# Fitting a Minibinder to a RelE/ParE Family Toxin

A protein surface that mixes hydrophobic and charged side chains poses a double problem: a binder must shield the greasy groups from water while leaving the charges either solvated or paired. Here that surface, formed mainly by helices and a strand, belongs to a bacterial RelE/ParE family toxin of a type II toxin-antitoxin system.

The target sequence is: MKIRILSLAVGDLEAGRDFYERQQPNLGVYFLDTLFSDIEALLLHAGVHAQFFGYFRALSKRFPYAIYYKFNGDDIEIWRVLDCRQNPKRTATALRG

The starting binder, of 82 residues, is: MDNIDLIDLEEVVRKVLKEYEEKYKGEKRFTPEQFEELFELMLEKLREYVLKEDGYISGELERLFSLIAYGAMEKLKRRQAQ

Backbone model:
């Protein structure tokens, strides 16, 4: 079982890191550490989460972020990592594209 | 190609860090120059790993490398500051 972070999700993580680092020194590092840990936990918990727009959605342990993923065979593909505070319609659009 | 496993990338960085710490064991804190050297070494080894597996590296994958290496290095800085 592998975890693949797809190109849009890499951009999402980068944007989140930059956003939090601007608010407080080292908060971007804490964001990344938390989000990578949440993603790694999918090796144990993938498939148990509710689905939204055809994606499983795992909530971050400590940040207001959701991890949207799919299975491809035995592999876990991370498609988006999105702020939960954004408009649901914008979330739907992000997951279609 | 998008068949590179996050766990494998993290292991590459972990091995680089372990080897670097063994090379300089006994040092309480690395210098800024050592942190720069370590960061570049992590990127070098990540590139080597992926080029061996896939033959090329996308710009998005380069950004992922930077995020992984940055996170590992900042965690080390915090450990050494304790």
């Amino acid at each position: 079982m592998k975890i693949r972070i797809l190109s849009l999700a890499v951009g999402d993580l980068e944007a989140g890191r930059d956003f939090y680092e601007r608010q407080q020194p080292n908060l971007g590092v804490y964001f990344l550490d938390t989000l990578f840990s949440d993603i790694e936990a999918l090796l144990l918990h993938a498939g148990v989460h509710a689905q939204f727009f055809g994606y499983f959605r795992a909530l971050s342990k400590r940040f207001p972020y959701a991890i949207y993923y799919k299975f491809n065979g035995d592999d876990i593909e991370i498609w988006r990592v999105l702020d939960c505070r954004q408009n649901p319609k914008r979330t739907a659009t992000a997951l279609r594209g | 190609m998008d068949n590179i496993d996050l766990i494998d990338l993290e292991e590459v960085v972990r091995k680089v860090l372990k080897e670097y710490e063994e090379k300089y064991k006994g040092e309480k804190r690395f210098t800024p120059e050592q942190f720069e050297e370590l960061f570049e070494l992590m990127l070098e080894k990540l590139r080597e790993y992926v080029l061996k597996e896939d033959g090329y590296i996308s710009g998005e994958l380069e950004r992922l490398f930077s995020l992984i290496a940055y996170g590992a290095m900042e965690k080390l800085k915090r450990r050494q500051a304790q």

Each design adds one mutation to the template, meaning the best binder so far, and is compared with it. All structures and binding effects described here come from computation rather than measurement.

## The helices facing target Phe36 and Glu40

The variant with lysine in place of Ile68 is predicted to lose much of its affinity. In the template, this isoleucine on binder helix 3 rests against target Phe36. The lysine design cannot be placed reliably on the target, so its contacts are unknown, but burying a charge beside the aromatic ring is probably costly.

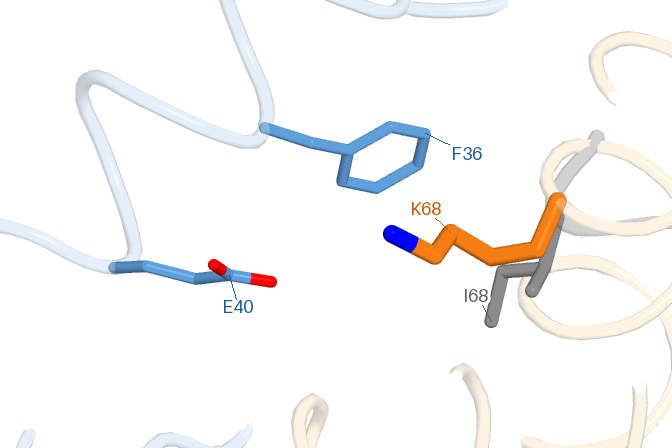
Lysine (orange) in place of binder Ile68 (gray), with target Phe36 and Glu40 (blue). These views use one predicted model apiece and draw its polar contacts as dashes; the text goes by what most predictions agree on, which may be fewer bonds.

With alanine in place of Glu10, the modelled complex is about equally stable, and the template stands. This glutamate on binder helix 1 lies against target Glu40, a like charge, which alanine scarcely reaches. Relief of repulsion may be offset by lost contact, even though binder Asn3 gains a backbone hydrogen bond to target Lys2.

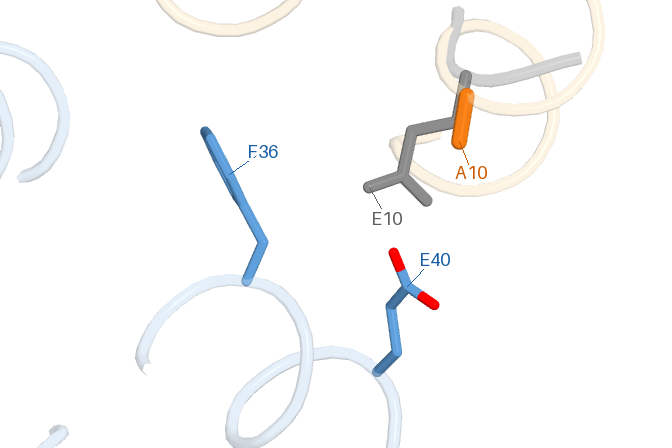
Alanine in place of binder Glu10, with target Phe36 and Glu40.

## The N-terminal loop and the outer part of helix 3

For tryptophan in place of Asn3, predicted binding deteriorates sharply. The loop asparagine only grazes target Lys2 and Arg4, whereas tryptophan lies against target Arg4 and Leu6. Binder Asp2 and Asp5, however, lose their hydrogen bonds to the target strand, suggesting that the bulky ring displaces the loop.

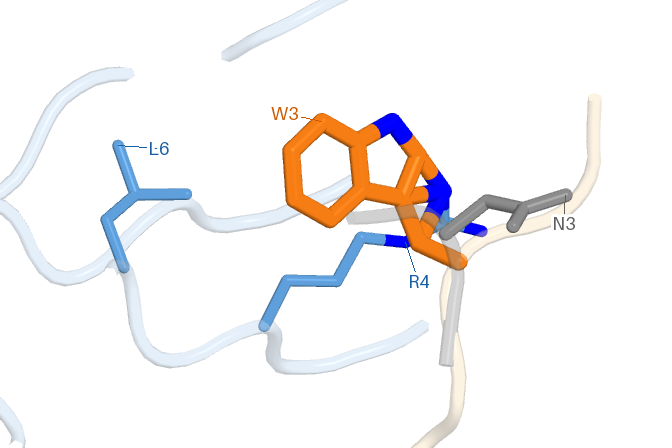
Tryptophan in place of binder Asn3, with target Arg4 and Leu6.

Phenylalanine in place of Asp2 brings no real departure from the template in computed affinity and is not kept. The backbone hydrogen bond from this loop position to target Arg4 gives way to a glancing contact, so that bond alone seems to contribute little.

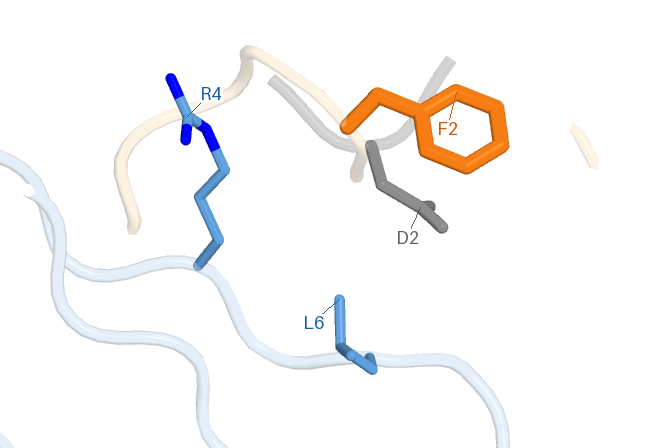
Phenylalanine in place of binder Asp2, with target Arg4 and Leu6.

The binder bearing isoleucine in place of Glu74 is predicted to underperform the template. Both side chains reach target Val29 from helix 3, but binder Tyr70 now loses contact with target Arg17 and Leu32. The β-branched isoleucine may disturb this neighbor one turn away.

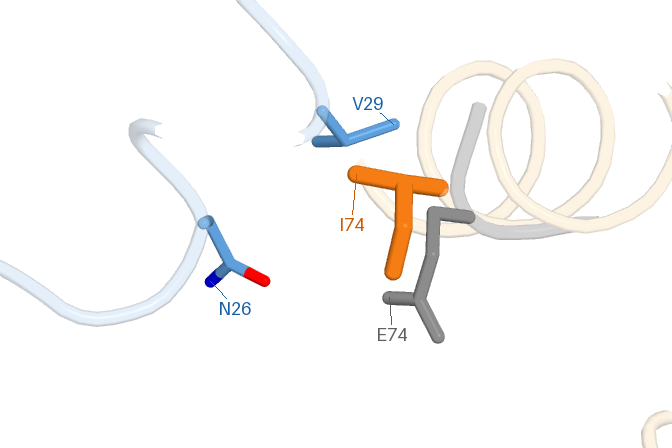
Isoleucine in place of binder Glu74, with target Asn26 and Val29.

Given methionine in place of Ile4, binding is expected to diminish. Either loop residue merely brushes target Ile3 and Arg4, and the contacts do not explain the loss.

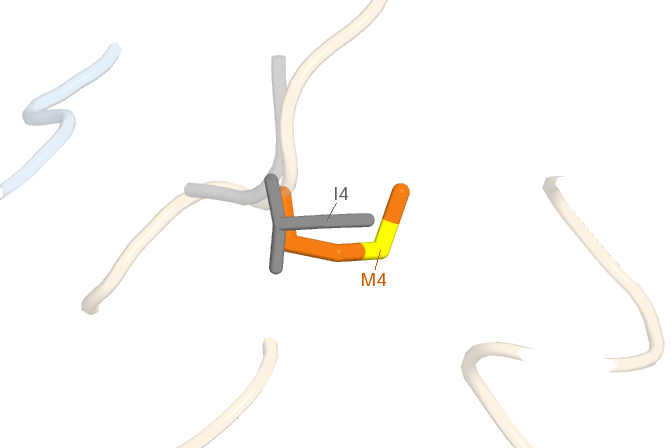
Methionine in place of binder Ile4, with no target residue near enough to draw.

## Helix 3 beside target Arg17

The variant with glutamine in place of Tyr70 gains greatly in predicted affinity and becomes the template. Tyrosine leans on target Arg17, Val29 and Leu32; glutamine retains the Leu32 contact and forms a hydrogen bond to Arg17. Its flexible amide plausibly suits the arginine's hydrogen-bond donors better than a bulky ring does. The wider fit may also help, since binder Leu6 now reaches target Ile39, and binder Glu74 and Arg78 meet target Tyr30.

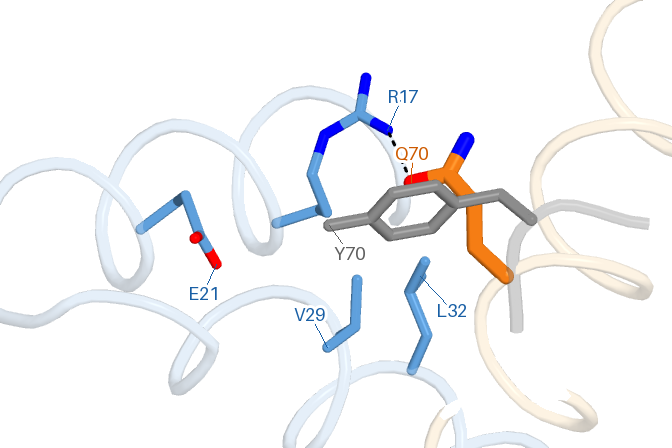
Glutamine in place of binder Tyr70, with target Arg17, Glu21, Val29 and Leu32.

With glycine in place of Gln70, the modelled complex is far less stable. Glycine makes no lasting contact with the target, binder Leu6 loses target Ile39, and binder Glu74 loses target Tyr30. Glutamine's advantage thus appears to go beyond removing the ring, although glycine may also weaken the helix.

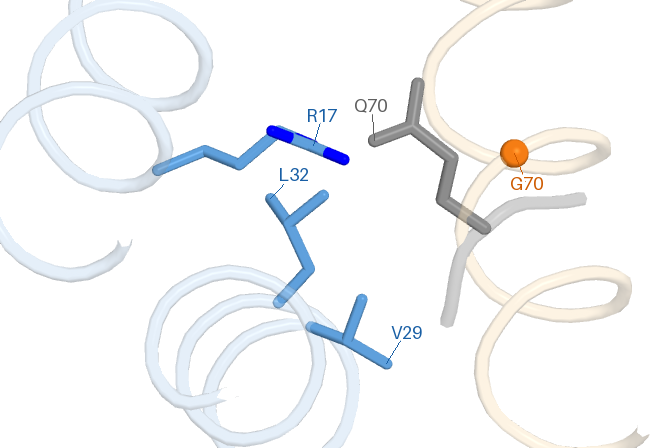
Glycine in place of binder Gln70, with target Arg17, Val29 and Leu32.

## The target strand and target Glu14

For phenylalanine in place of Asp5, computed binding deteriorates severely. The loop aspartate lies along target Lys2 and hydrogen-bonds to the backbone of target Ile3. Phenylalanine touches target Lys2, Arg4 and Asp75, but its ring cannot make that bond. Binder Ile7 shifts from target Glu40 and Leu43 to Lys2, and binder Leu6 leaves target Ile39. New contacts, including a salt bridge from binder Asp8 to target Lys2, apparently cannot repay these losses.

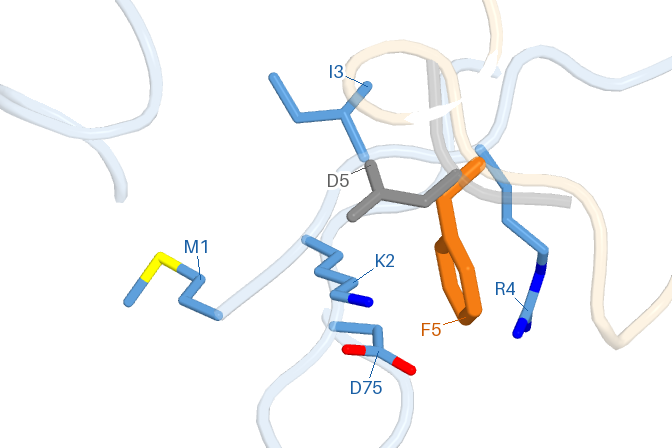
Phenylalanine in place of binder Asp5, with target Lys2, Ile3, Arg4 and Asp75.

Glycine in place of Asp5 brings a decline from the template in predicted affinity. Glycine only skims target Lys2 and Ile3, although binder Asn3 gains a backbone hydrogen bond to target Lys2 and binder Leu64 meets target Ile5. Both mutations of Asp5 remove its hydrogen bond, which suggests that this bond helps anchor the loop.

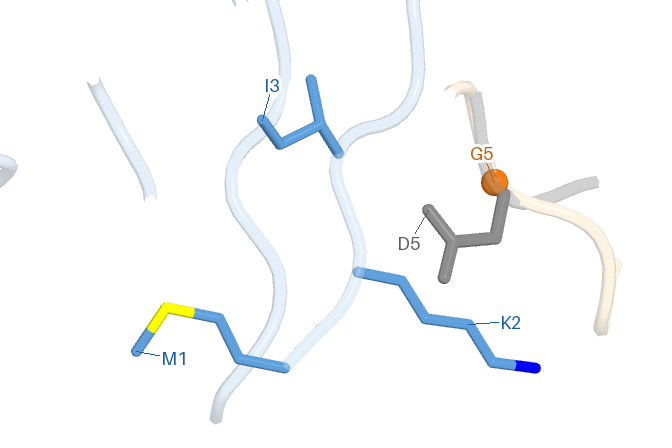
Glycine in place of binder Asp5, with target Met1, Lys2 and Ile3.

The design bearing histidine in place of Arg63 underperforms the template in modelled binding. Arginine on helix 3 lies against target Glu14 and forms a salt bridge with it. Histidine, shorter and mostly uncharged, offers only a hydrogen bond, probably a poorer match for the carboxylate.

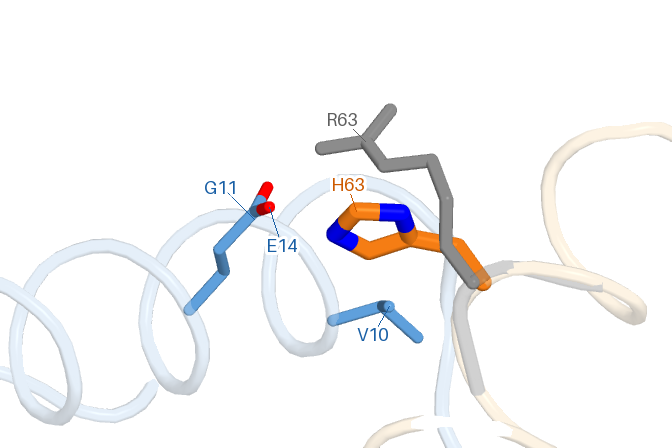
Histidine in place of binder Arg63, with target Val10, Gly11 and Glu14.

Given asparagine in place of Leu6, binding is expected to be greatly diminished. This leucine on binder helix 1 pairs its backbone with that of target Ile3 and nestles among target Ile3, Ile5, Phe36 and Ile39. Asparagine makes only faint contact with target Met1 and Lys2, and binder Asp5 loses its hydrogen bond to the strand. A polar amide seems unable to hold this hydrophobic patch.

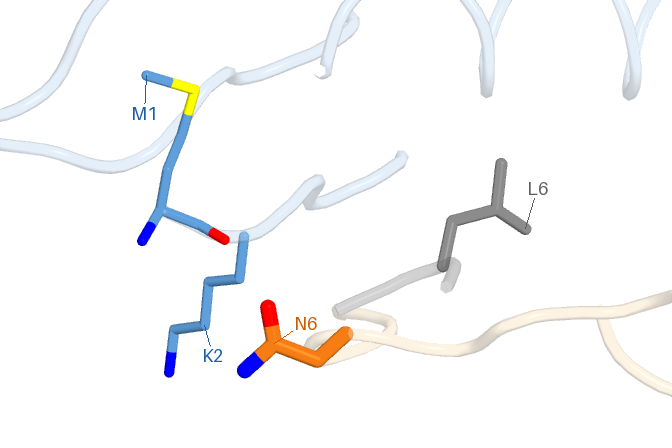
Asparagine in place of binder Leu6, with the old binder laid onto the new pose beside target Met1 and Lys2.

## Helix 3 beside target Tyr30

The variant with asparagine in place of Glu74 is predicted to keep about the same affinity and is not adopted. Asparagine preserves the contacts with target Val29 and Tyr30 and hydrogen-bonds to target Asp33. Binder Lys77 also bonds to target Asn26, but binder Arg78 leaves target Tyr30 and binder Glu10 meets the like-charged target Glu40. These changes may roughly cancel.

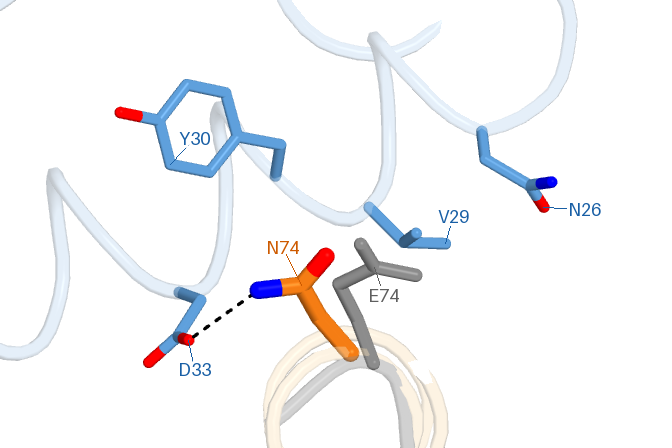
Asparagine in place of binder Glu74, with target Asn26, Val29, Tyr30 and Asp33.

## The surface around target Ile3 and Phe36

With valine in place of Leu6, the computed complex is less stable. Valine keeps the backbone pairing and the contacts with target Ile3 and Ile5, but falls short of target Phe36 and Ile39. The penalty is milder than with asparagine, suggesting that both hydrophobicity and reach matter.

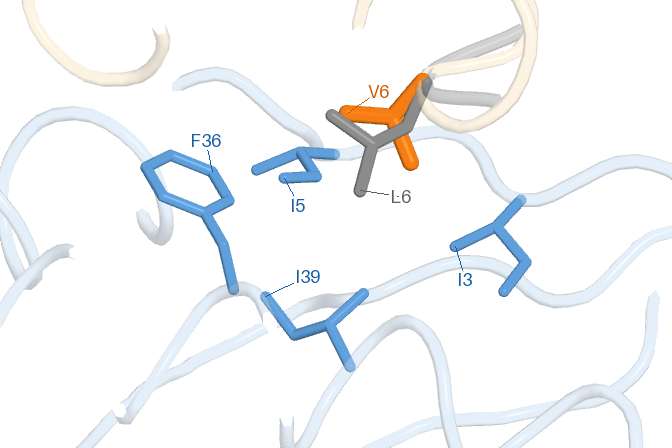
Valine in place of binder Leu6, with target Ile3, Ile5, Phe36 and Ile39.

For asparagine in place of Ile68, predicted binding deteriorates drastically. The isoleucine that covers target Phe36 is gone, and no dependable bound arrangement emerges. Because a neutral amide fares as poorly as lysine, the likely requirement is nonpolar surface, beyond the mere absence of charge.

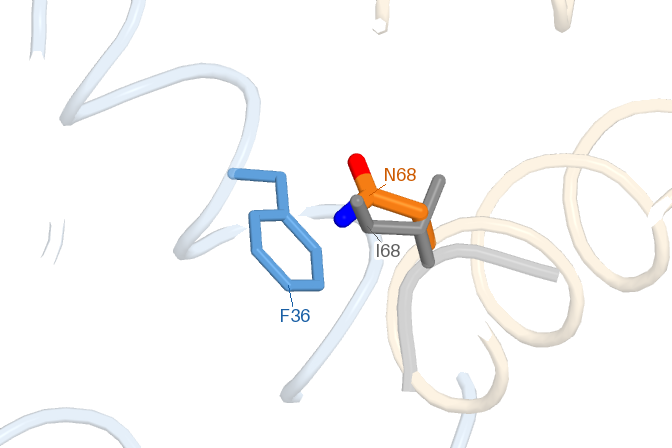
Asparagine in place of binder Ile68, with the variant laid onto the template's pose beside target Phe36.

Phenylalanine in place of Glu10 brings an improvement in computed affinity, and this design becomes the template. Where glutamate hardly reaches target Phe36, the ring lies against both Phe36 and Glu40. Binder Met1 also meets target Val10, while binder Leu6 gives up target Phe36 and Ile39. Since alanine made little difference on the earlier template, the benefit probably comes from added packing more than from removing the charge.

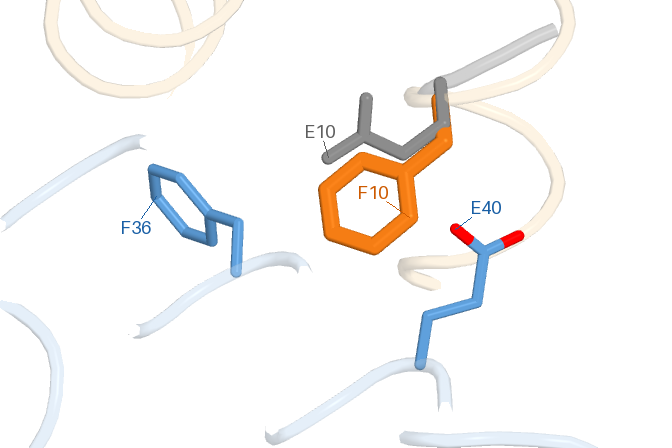
Phenylalanine in place of binder Glu10, with target Phe36 and Glu40.

The binder bearing glutamate in place of Ile4 is predicted to perform like the template, which stays. Contact with target Ile3 and Arg4 remains marginal, so the charge can presumably stay in water.

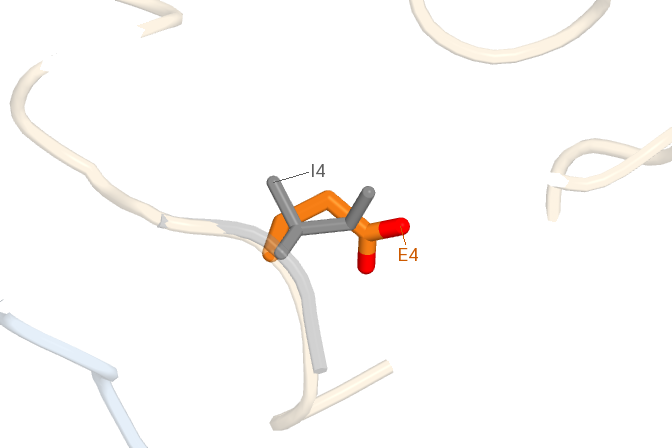
Glutamate in place of binder Ile4, with no target residue near enough to draw.

Given valine in place of Ile7, binding is expected to be essentially unaltered, and isoleucine is retained. The shorter side chain on helix 1 still meets target Ile3 and Leu43, losing only target Glu40, a contact that appears dispensable.

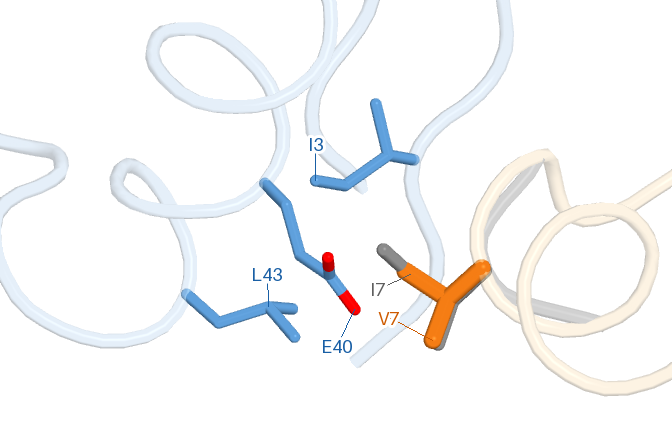
Valine in place of binder Ile7, with target Ile3, Glu40 and Leu43.

## The whole interface

The best design carries glutamine in place of Tyr70 and phenylalanine in place of Glu10. It is predicted to bind far better than the starting binder, and its interface is modelled with confidence.

Its sequence is: MDNIDLIDLFEVVRKVLKEYEEKYKGEKRFTPEQFEELFELMLEKLREYVLKEDGYISGELERLFSLIAQGAMEKLKRRQAQ

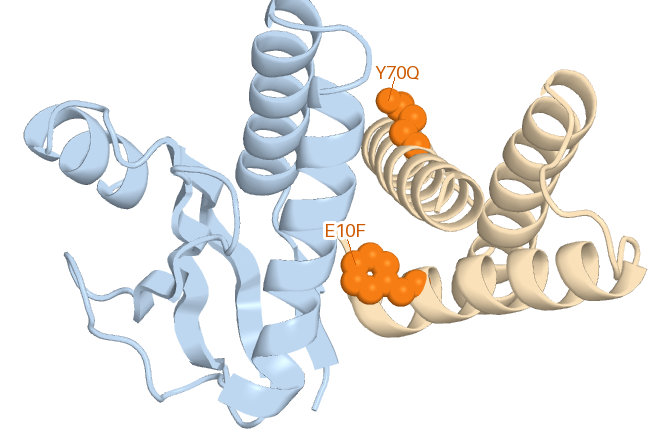
The final complex, with the target pale blue, the binder pale orange, and binder Phe10 and Gln70 as orange spheres.

The predictions favor a hydrophobic center, in which binder Leu6, Ile7, Phe10, Leu64, Leu67 and Ile68 cover the target surface around Ile3, Ile5 and Phe36. Among the residues tried, binder position 6 prefers leucine, position 10 an aromatic ring and position 68 isoleucine, while position 7 also accepts valine.

Around this center they favor matched polar groups: binder Asp5 for the backbone of target Ile3, and binder Gln70 for target Arg17. Binder Arg14 and Lys75, neither of them varied, form salt bridges with target Glu40 and Asp33, respectively. Arginine is preferred to histidine at binder position 63, although its salt bridge is not among the final contacts.

On the binder, the predictions argue against polar residues at 6 and 68, glycine at 5 and 70, methionine at 4 and isoleucine at 74. They also disfavor large aromatic rings at loop positions 3 and 5, where new contact comes at the expense of hydrogen bonding to the target strand.